Our target was an acyltransferase of the left-handed parallel beta-helix family, from Syntrophotalea carbinolica: MIFIHKLYTLLRNKVSKTSLKNLIKCGVGTQIHFSTKISYKKKVSIGDYVYIGPKCNFIGRGGLLIGDHVIIAPETTILTSLHRYREADMVPYDNVELLKPVVIEKCVWIGIRAIIMPGVTIGEGSIVGAGAVVTKSCPPGSILGGNPAHIIGSRDMEDYRKCIKKNMYYFMNKQIHNVEKVEVCQID

We started from this nanobody, numbered sequentially along the chain: QVQLVESGGGLVQAGGSLRLSCVVSGSISSTNRLGWYRQAPGKQRELVAAIYGNGAAFYVDSVKGRFTISKDNAKKTVYLQMNSLKPEDTADYFCNLSNVLRSSDDVWGQGTQVTVSS

Here is the predicted structure of the unmutated complex.
Amino acid sequence: MIFIHKLYTLLRNKVSKTSLKNLIKCGVGTQIHFSTKISYKKKVSIGDYVYIGPKCNFIGRGGLLIGDHVIIAPETTILTSLHRYREADMVPYDNVELLKPVVIEKCVWIGIRAIIMPGVTIGEGSIVGAGAVVTKSCPPGSILGGNPAHIIGSRDMEDYRKCIKKNMYYFMNKQIHNVEKVEVCQID
Amino acid sequence: QVQLVESGGGLVQAGGSLRLSCVVSGSISSTNRLGWYRQAPGKQRELVAAIYGNGAAFYVDSVKGRFTISKDNAKKTVYLQMNSLKPEDTADYFCNLSNVLRSSDDVWGQGTQVTVSS
């Protein structure tokens, strides 16, 4: 039973890696859970040391760029196009598809079950809270929450830049230097 | 490889205008972002405005409606038009080039001082 399960996993990983070759780019050290769906891969570029969790759905019809060191938690949806409904020739929308590319800049962390709407740019180092529905672009270091999402805070960008200068990227260091998770109990 | 040279700073009365220029030497890719940052004495360097390869611009709330970032691709120059200047806008202004997708070092200019007298 265990060996059959391992064989199935190996075959599935091989198929998944072949499918990733249809991306514009899938960078060094990037890991994408096999349950995550990416459509229109010829319009999707994913950088180095990106982690994409399970059960995400990225619809790349309008174009999708994901920078280096991005971490995307499970069940995140990214949309890059919209049906035309304003001044449409048909209802509830017509046969025109509006292409509105999405850019996830480097070192962004997207929380579980977030939804990124067409045409959004998420500035570098930003954090998208769990369950957020992002309808508007944000500058670097933004912390977003809610539906519709709004800026609820900002990162200390000086600390962020110090980490960048020292190459202290979490997912890269986990892979290359075997940095282990440290668990700290905090009760407030 | 890529160098940034700012100009256009100076002393101006409150309510006045200045136009900063940043000349870029070297190659610029479509994934580069050009921006203006400022740093007042004793404060952290903060973003003021940025412009992307597709022409999209961002502004911090404190300068919206007063400042305009633009670029001239033929001259490889990025501008910051600063109108309705306030004493709070007094700072060193730095041009910045970053790659928004790639983990690489930013490029900074040497800065140009803007002083707004009350």

The site was mostly loops. The binder's CDR3 ran along the target's Leu65, Gly67, Asp68 and Lys106, while its CDR1 reached the target's Glu124. Every structure and binding verdict you'll meet came from computation rather than experiment. Mutated residues always belong to the binder and their partners to the target, and the best design so far is the incumbent.

## Mutant 1

We began in CDR1 with Arg33Lys, where arginine formed a salt bridge with Glu124. The result was predicted to be on par with the incumbent, our starting design. The pose shifted and lysine paired with Glu105 instead, so contacts gained apparently offset those lost.

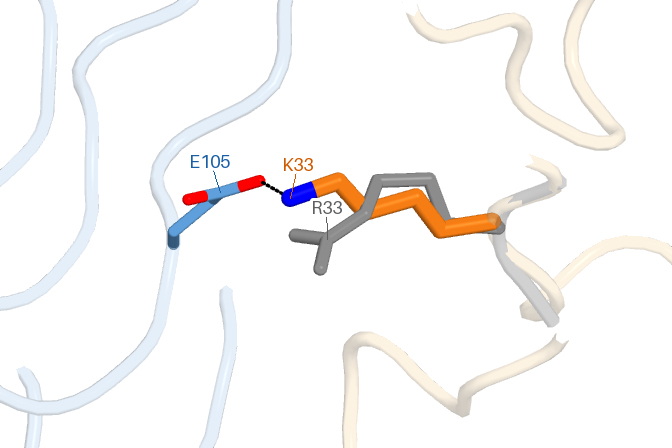
Arg33Lys near the target's Glu105, with the old binder overlaid on the new pose (old side chain gray, new orange, target blue). Dashes in these pictures mark polar contacts in a single prediction; some don't hold up in repeat predictions, and the text doesn't count them.

## Mutant 2

Next came Arg33Asn with Arg102Tyr. Arg33 paired with Glu124, and CDR3's Arg102 with Asp48 and Asp68. Predicted recognition was far poorer than the incumbent's. No reliable pose emerged, perhaps because two positive charges facing acidic patches vanished together.

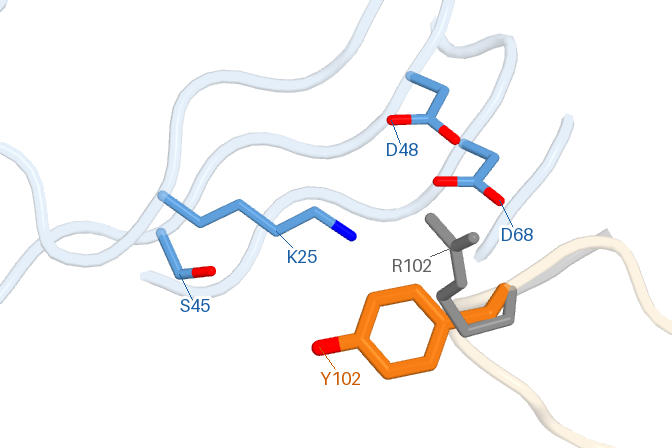
Arg102Tyr with the target's Lys25, Asp48 and Asp68.

## Mutant 3

Ser104Gly changed a CDR3 serine with no consistent partner. The predicted effect was stronger binding, and this became the incumbent. Glycine's backbone hydrogen-bonded to Lys106 and Tyr169, and the binder's Ser98 reached Glu124. Glycine's flexibility probably let the loop settle closer.

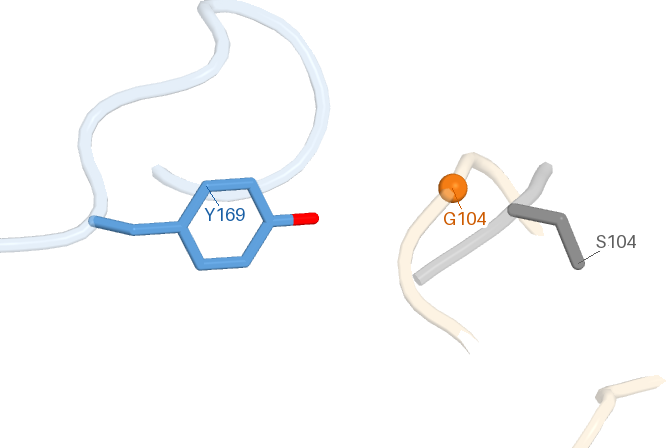
Ser104Gly beside the target's Tyr169.

## Mutant 4

Now take Leu101Ile. This CDR3 leucine rested against Leu65 and Gly67 and made a backbone hydrogen bond with Asp68. Binding was predicted to stay flat, so the incumbent remained. Isoleucine kept all those contacts, suggesting either hydrophobic shape fitted.

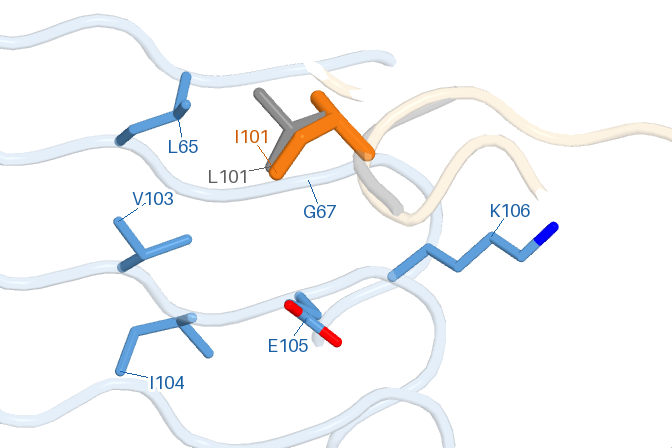
Leu101Ile with the target's Leu65, Gly67 and Val103.

## Mutant 5

Arg102Trp replaced an arginine that paired with Asp68 and bonded through the backbone to Lys106. This was expected to be a far poorer binder than the incumbent. Tryptophan lay against Lys25, Gly47, Gly67 and Asp68, but the salt bridge went, as did the hydrogen bonds from the binder's Gly104. The bulky ring may have unseated the loop.

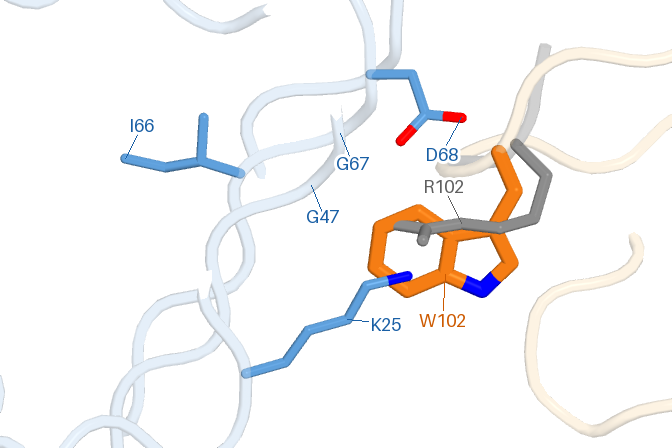
Arg102Trp among the target's Lys25, Gly47, Gly67 and Asp68.

## Mutant 6

Arg33Gly came with Asn99Lys. Arg33 paired with Glu124, and CDR3's Asn99 made a backbone bond to Lys106. Modelled recognition fell far below the incumbent's. There was no trustworthy pose; losing the charge at 33 was a plausible cause, but the lysine could also have hurt.

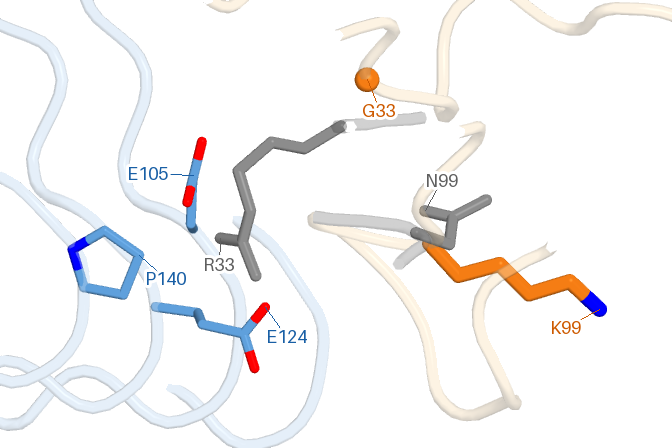
Asn99Lys and Arg33Gly with the target's Glu105, Glu124 and Pro140.

## Mutant 7

Then came Phe58Leu and Gly104Tyr. CDR2's Phe58 sat against Pro139, while Gly104 bonded to Lys106 and Tyr169. The computed effect was weaker binding. Leucine still reached Pro139, but tyrosine only grazed Lys106, and both backbone bonds disappeared. Perhaps the loop couldn't accommodate a ring there, though either mutation might have contributed.

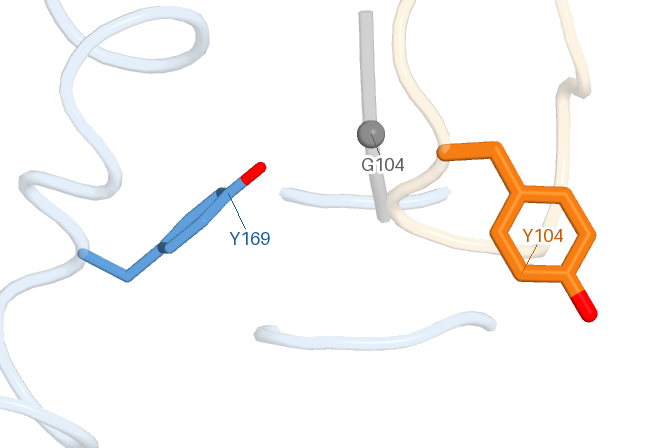
Gly104Tyr near the target's Tyr169.

## Mutant 8

What about Tyr52Phe with Ser103Gln? CDR2's Tyr52 brushed Glu105 and Pro140; CDR3's Ser103 hydrogen-bonded to Asp68 and touched Tyr169. Predicted binding held level, leaving the incumbent in place. Phenylalanine stayed marginal, while glutamine kept the backbone bond to Asp68 and hydrogen-bonded to His69, seemingly an even trade.

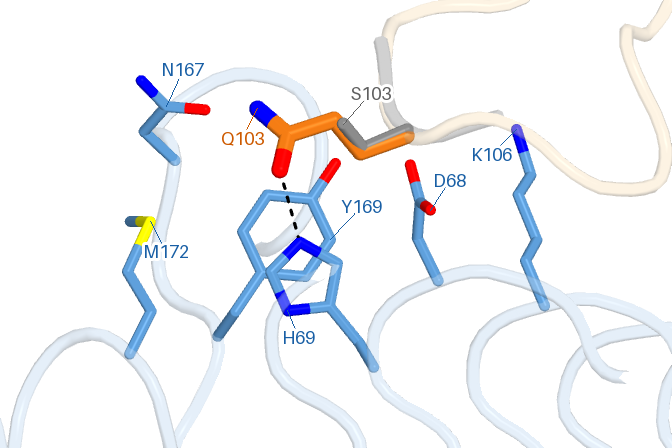
Ser103Gln with the target's Asp68, His69 and Tyr169.

## Mutant 9

Ser103Met and Gly104Trp altered neighbours that bonded to Asp68 and to Lys106 and Tyr169, respectively. The mutant was predicted to be a much poorer binder than the incumbent. It found no dependable pose, possibly because two large, mostly nonpolar side chains crowded a closely fitted stretch.

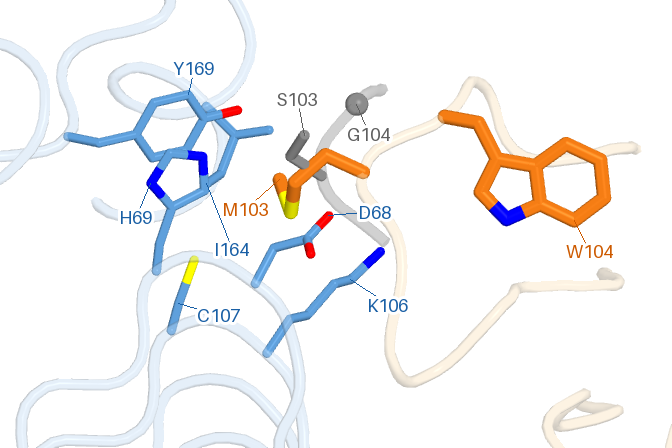
Ser103Met and Gly104Trp with the target's Asp68, Lys106 and Tyr169.

## Mutant 10

Phe58Thr and Asp105Leu replaced a ring lying on Pro139 and a CDR3 aspartate touching Lys165. Predicted recognition was far poorer than the incumbent's. Neither new residue held a contact, and the binder's Gly104 lost its backbone bonds. Lost packing and a disturbed loop may both have mattered.

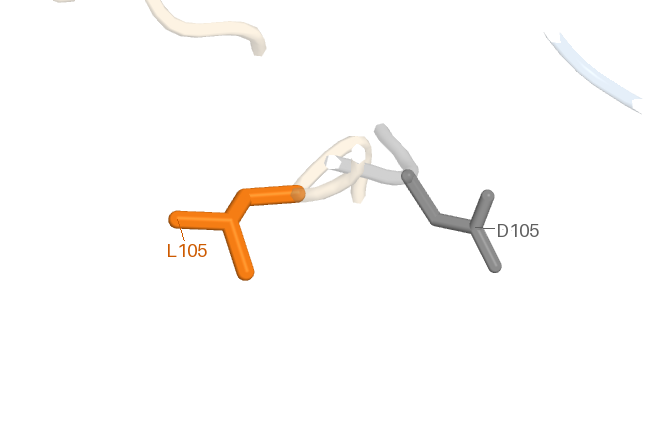
Asp105Leu, with the old binder overlaid on the new pose and no target residue close enough to draw.

## Mutant 11

Arg33Lys and Arg102Lys swapped the arginines paired with Glu124 and Asp68. The expected effect was weaker binding. Lys33 kept Glu124, but Lys102 missed Asp68 while staying near the positive Lys25. Since Arg33Lys alone had been neutral, suspicion fell on position 102.

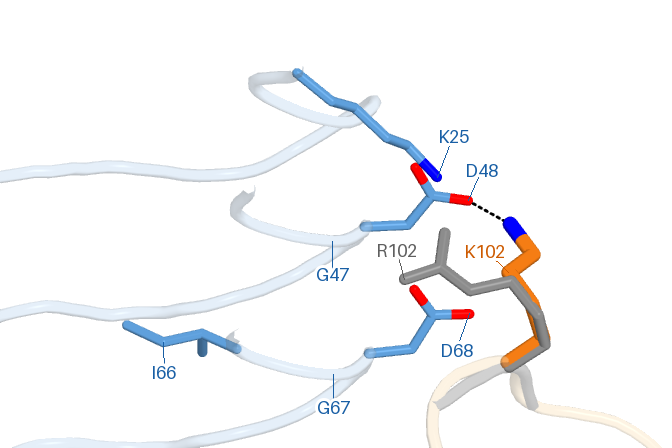
Arg102Lys with the target's Lys25, Asp48 and Asp68.

## Mutant 12

Arg33Ile and Tyr52Phe changed the partner of Glu124 and the tyrosine skimming Glu105 and Pro140. Binding was predicted to drop sharply. No convincing pose formed. Phe52 had been tolerated in mutant 8, so the likelier culprit was an uncharged, hydrophobic residue facing the glutamates.

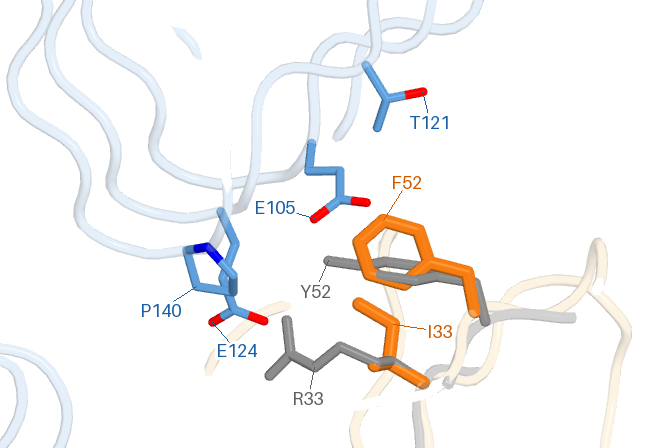
Tyr52Phe and Arg33Ile overlaid on the earlier design's pose, with the target's Glu105, Thr121, Glu124 and Pro140.

## Mutant 13

Tyr52Asn and Ala56Leu were both in CDR2, where tyrosine only skimmed Glu105 and Pro140 and alanine had no regular partner. This was expected to be a better binder, and it became the incumbent. Asparagine hydrogen-bonded to Glu105, leucine lay against Thr121, and the binder's Phe58 added Ser137 and Cys138. Together, the mutations seemed to seat CDR2 more snugly.

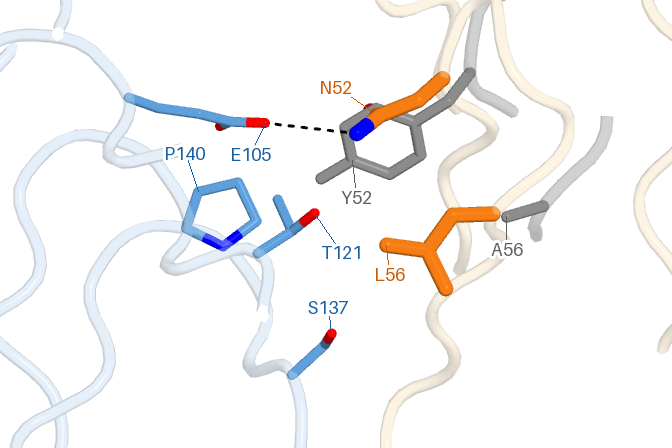
Tyr52Asn and Ala56Leu with the target's Glu105, Thr121 and Ser137.

## Mutant 14

Consider Arg102Leu with Asp105Ser. Arg102 paired with Asp48 and Asp68, near Lys25, while Asp105 grazed Ile164 and Lys165. Predicted recognition about equalled that of the incumbent, which stayed. Leucine kept only the backbone bond to Lys106, and serine remained peripheral. So those salt bridges looked dispensable here; relief from Lys25's repulsion, or the serine, may have compensated.

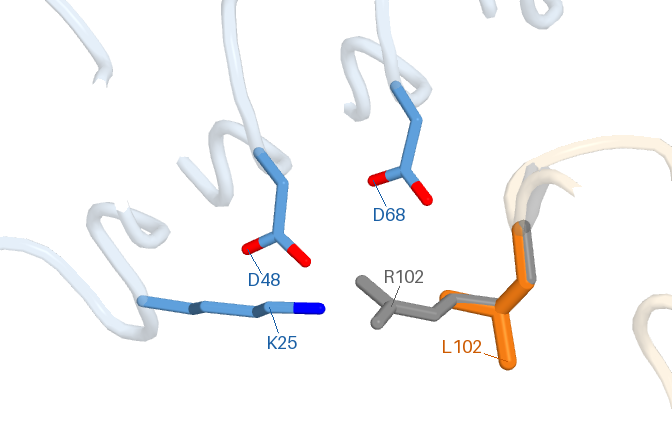
Arg102Leu with the target's Lys25, Asp48 and Asp68.

## Mutant 15

Ser98Tyr and Ser103Arg replaced two CDR3 serines, one brushing Glu124, the other bonded to Asp68. The predicted effect was much weaker binding. Tyrosine gained hydrogen bonds to Lys106 and Glu124, but arginine lost the side-chain bond to Asp68, and the binder's framework residues Gln44 and Trp108 lost Asp156 and Arg161. The added bulk may have pried those contacts apart.

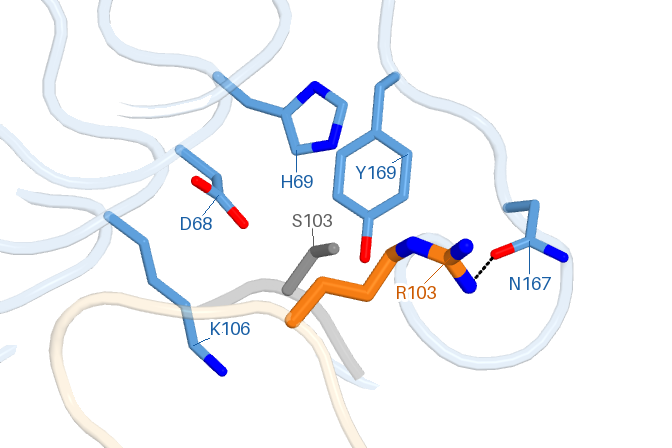
Ser103Arg with the target's Asp68, His69 and Tyr169.

## Mutant 16

Next were Asn99Gln and Gly104Trp. Asn99 made a backbone bond to Lys106; Gly104 by now only brushed Lys106, Ile164 and Tyr169. Binding was predicted to go down. Glutamine kept its bond, tryptophan hardly touched the target, and the binder's Ser103 traded a bond to Asp68 for one to Tyr169. Again, a ring at 104 may have distorted the loop.

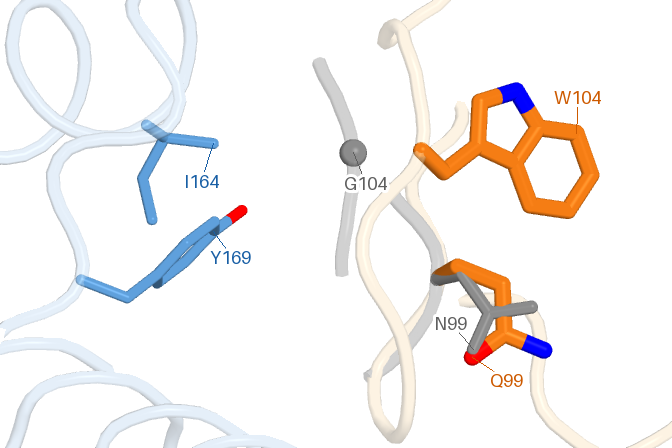
Asn99Gln and Gly104Trp with the target's Ile164 and Tyr169.

## Mutant 17

Ala57Ile and Asp105Gly changed a CDR2 alanine without a steady partner and the aspartate grazing Ile164 and Lys165. The mutant was predicted to be a better binder and took over as incumbent. Isoleucine found no partner and glycine merely brushed Ile164, so the contacts didn't explain the gain.

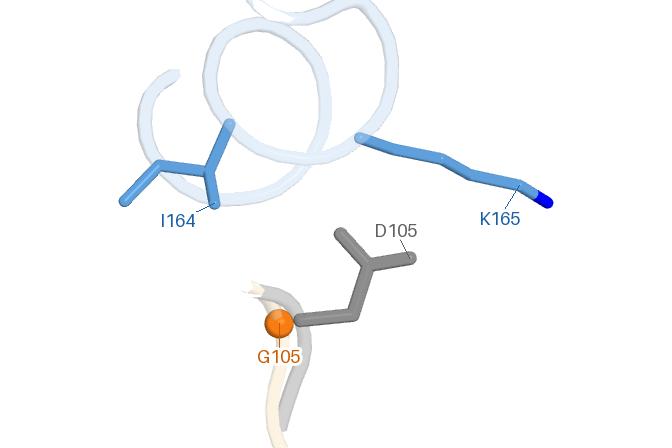
Asp105Gly near the target's Ile164 and Lys165.

## Mutant 18

Phe58Leu, on its own, replaced the ring spanning Ser137, Cys138 and Pro139. Predicted recognition was poorer than the incumbent's. Leucine kept only Pro139, suggesting that this patch needed the ring's broad face.

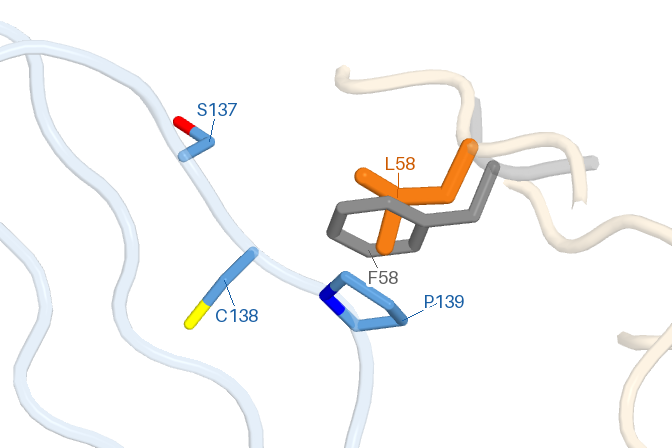
Phe58Leu with the target's Ser137, Cys138 and Pro139.

## The design and the target

The overall best was mutant 17, carrying Tyr52Asn, Ala56Leu, Ala57Ile, Ser104Gly and Asp105Gly. It had a confidently modelled interface and was predicted to bind far better than the starting design: QVQLVESGGGLVQAGGSLRLSCVVSGSISSTNRLGWYRQAPGKQRELVAAINGNGLIFYVDSVKGRFTISKDNAKKTVYLQMNSLKPEDTADYFCNLSNVLRSGGDVWGQGTQVTVSS

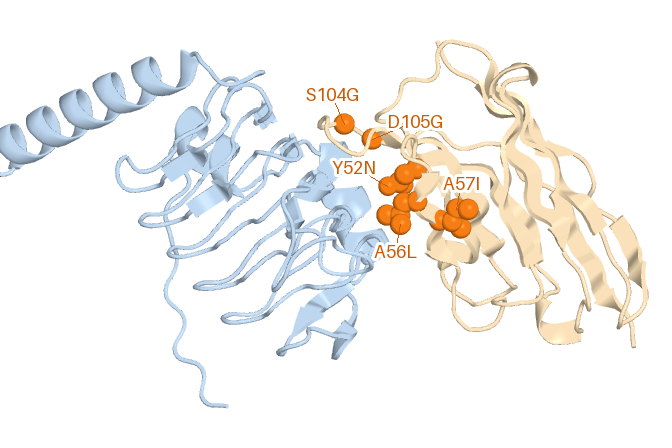
The final complex, with the target pale blue, the binder pale orange and side chains differing from the start as orange spheres.

So what did this target want? The predictions favored a CDR3 whose backbone, from 99 to 104, bonded to the target's Asp68, Lys106 and Tyr169. Along it, they favored leucine or isoleucine at 101, a neutral polar residue at 103, and glycine at 104, with a second glycine at 105 supported only as part of a pair. Arginine at 102 suited the target's aspartates, though leucine passed in one double mutant.

Beyond CDR3, the predictions favored a positive residue at 33 for the target's Glu105 and Glu124, phenylalanine at 58, and, jointly, asparagine at 52 with leucine at 56. They argued against aromatic rings at 102 or 104, uncharged residues at 33 and smaller side chains at 58, although much of that evidence came from double mutants.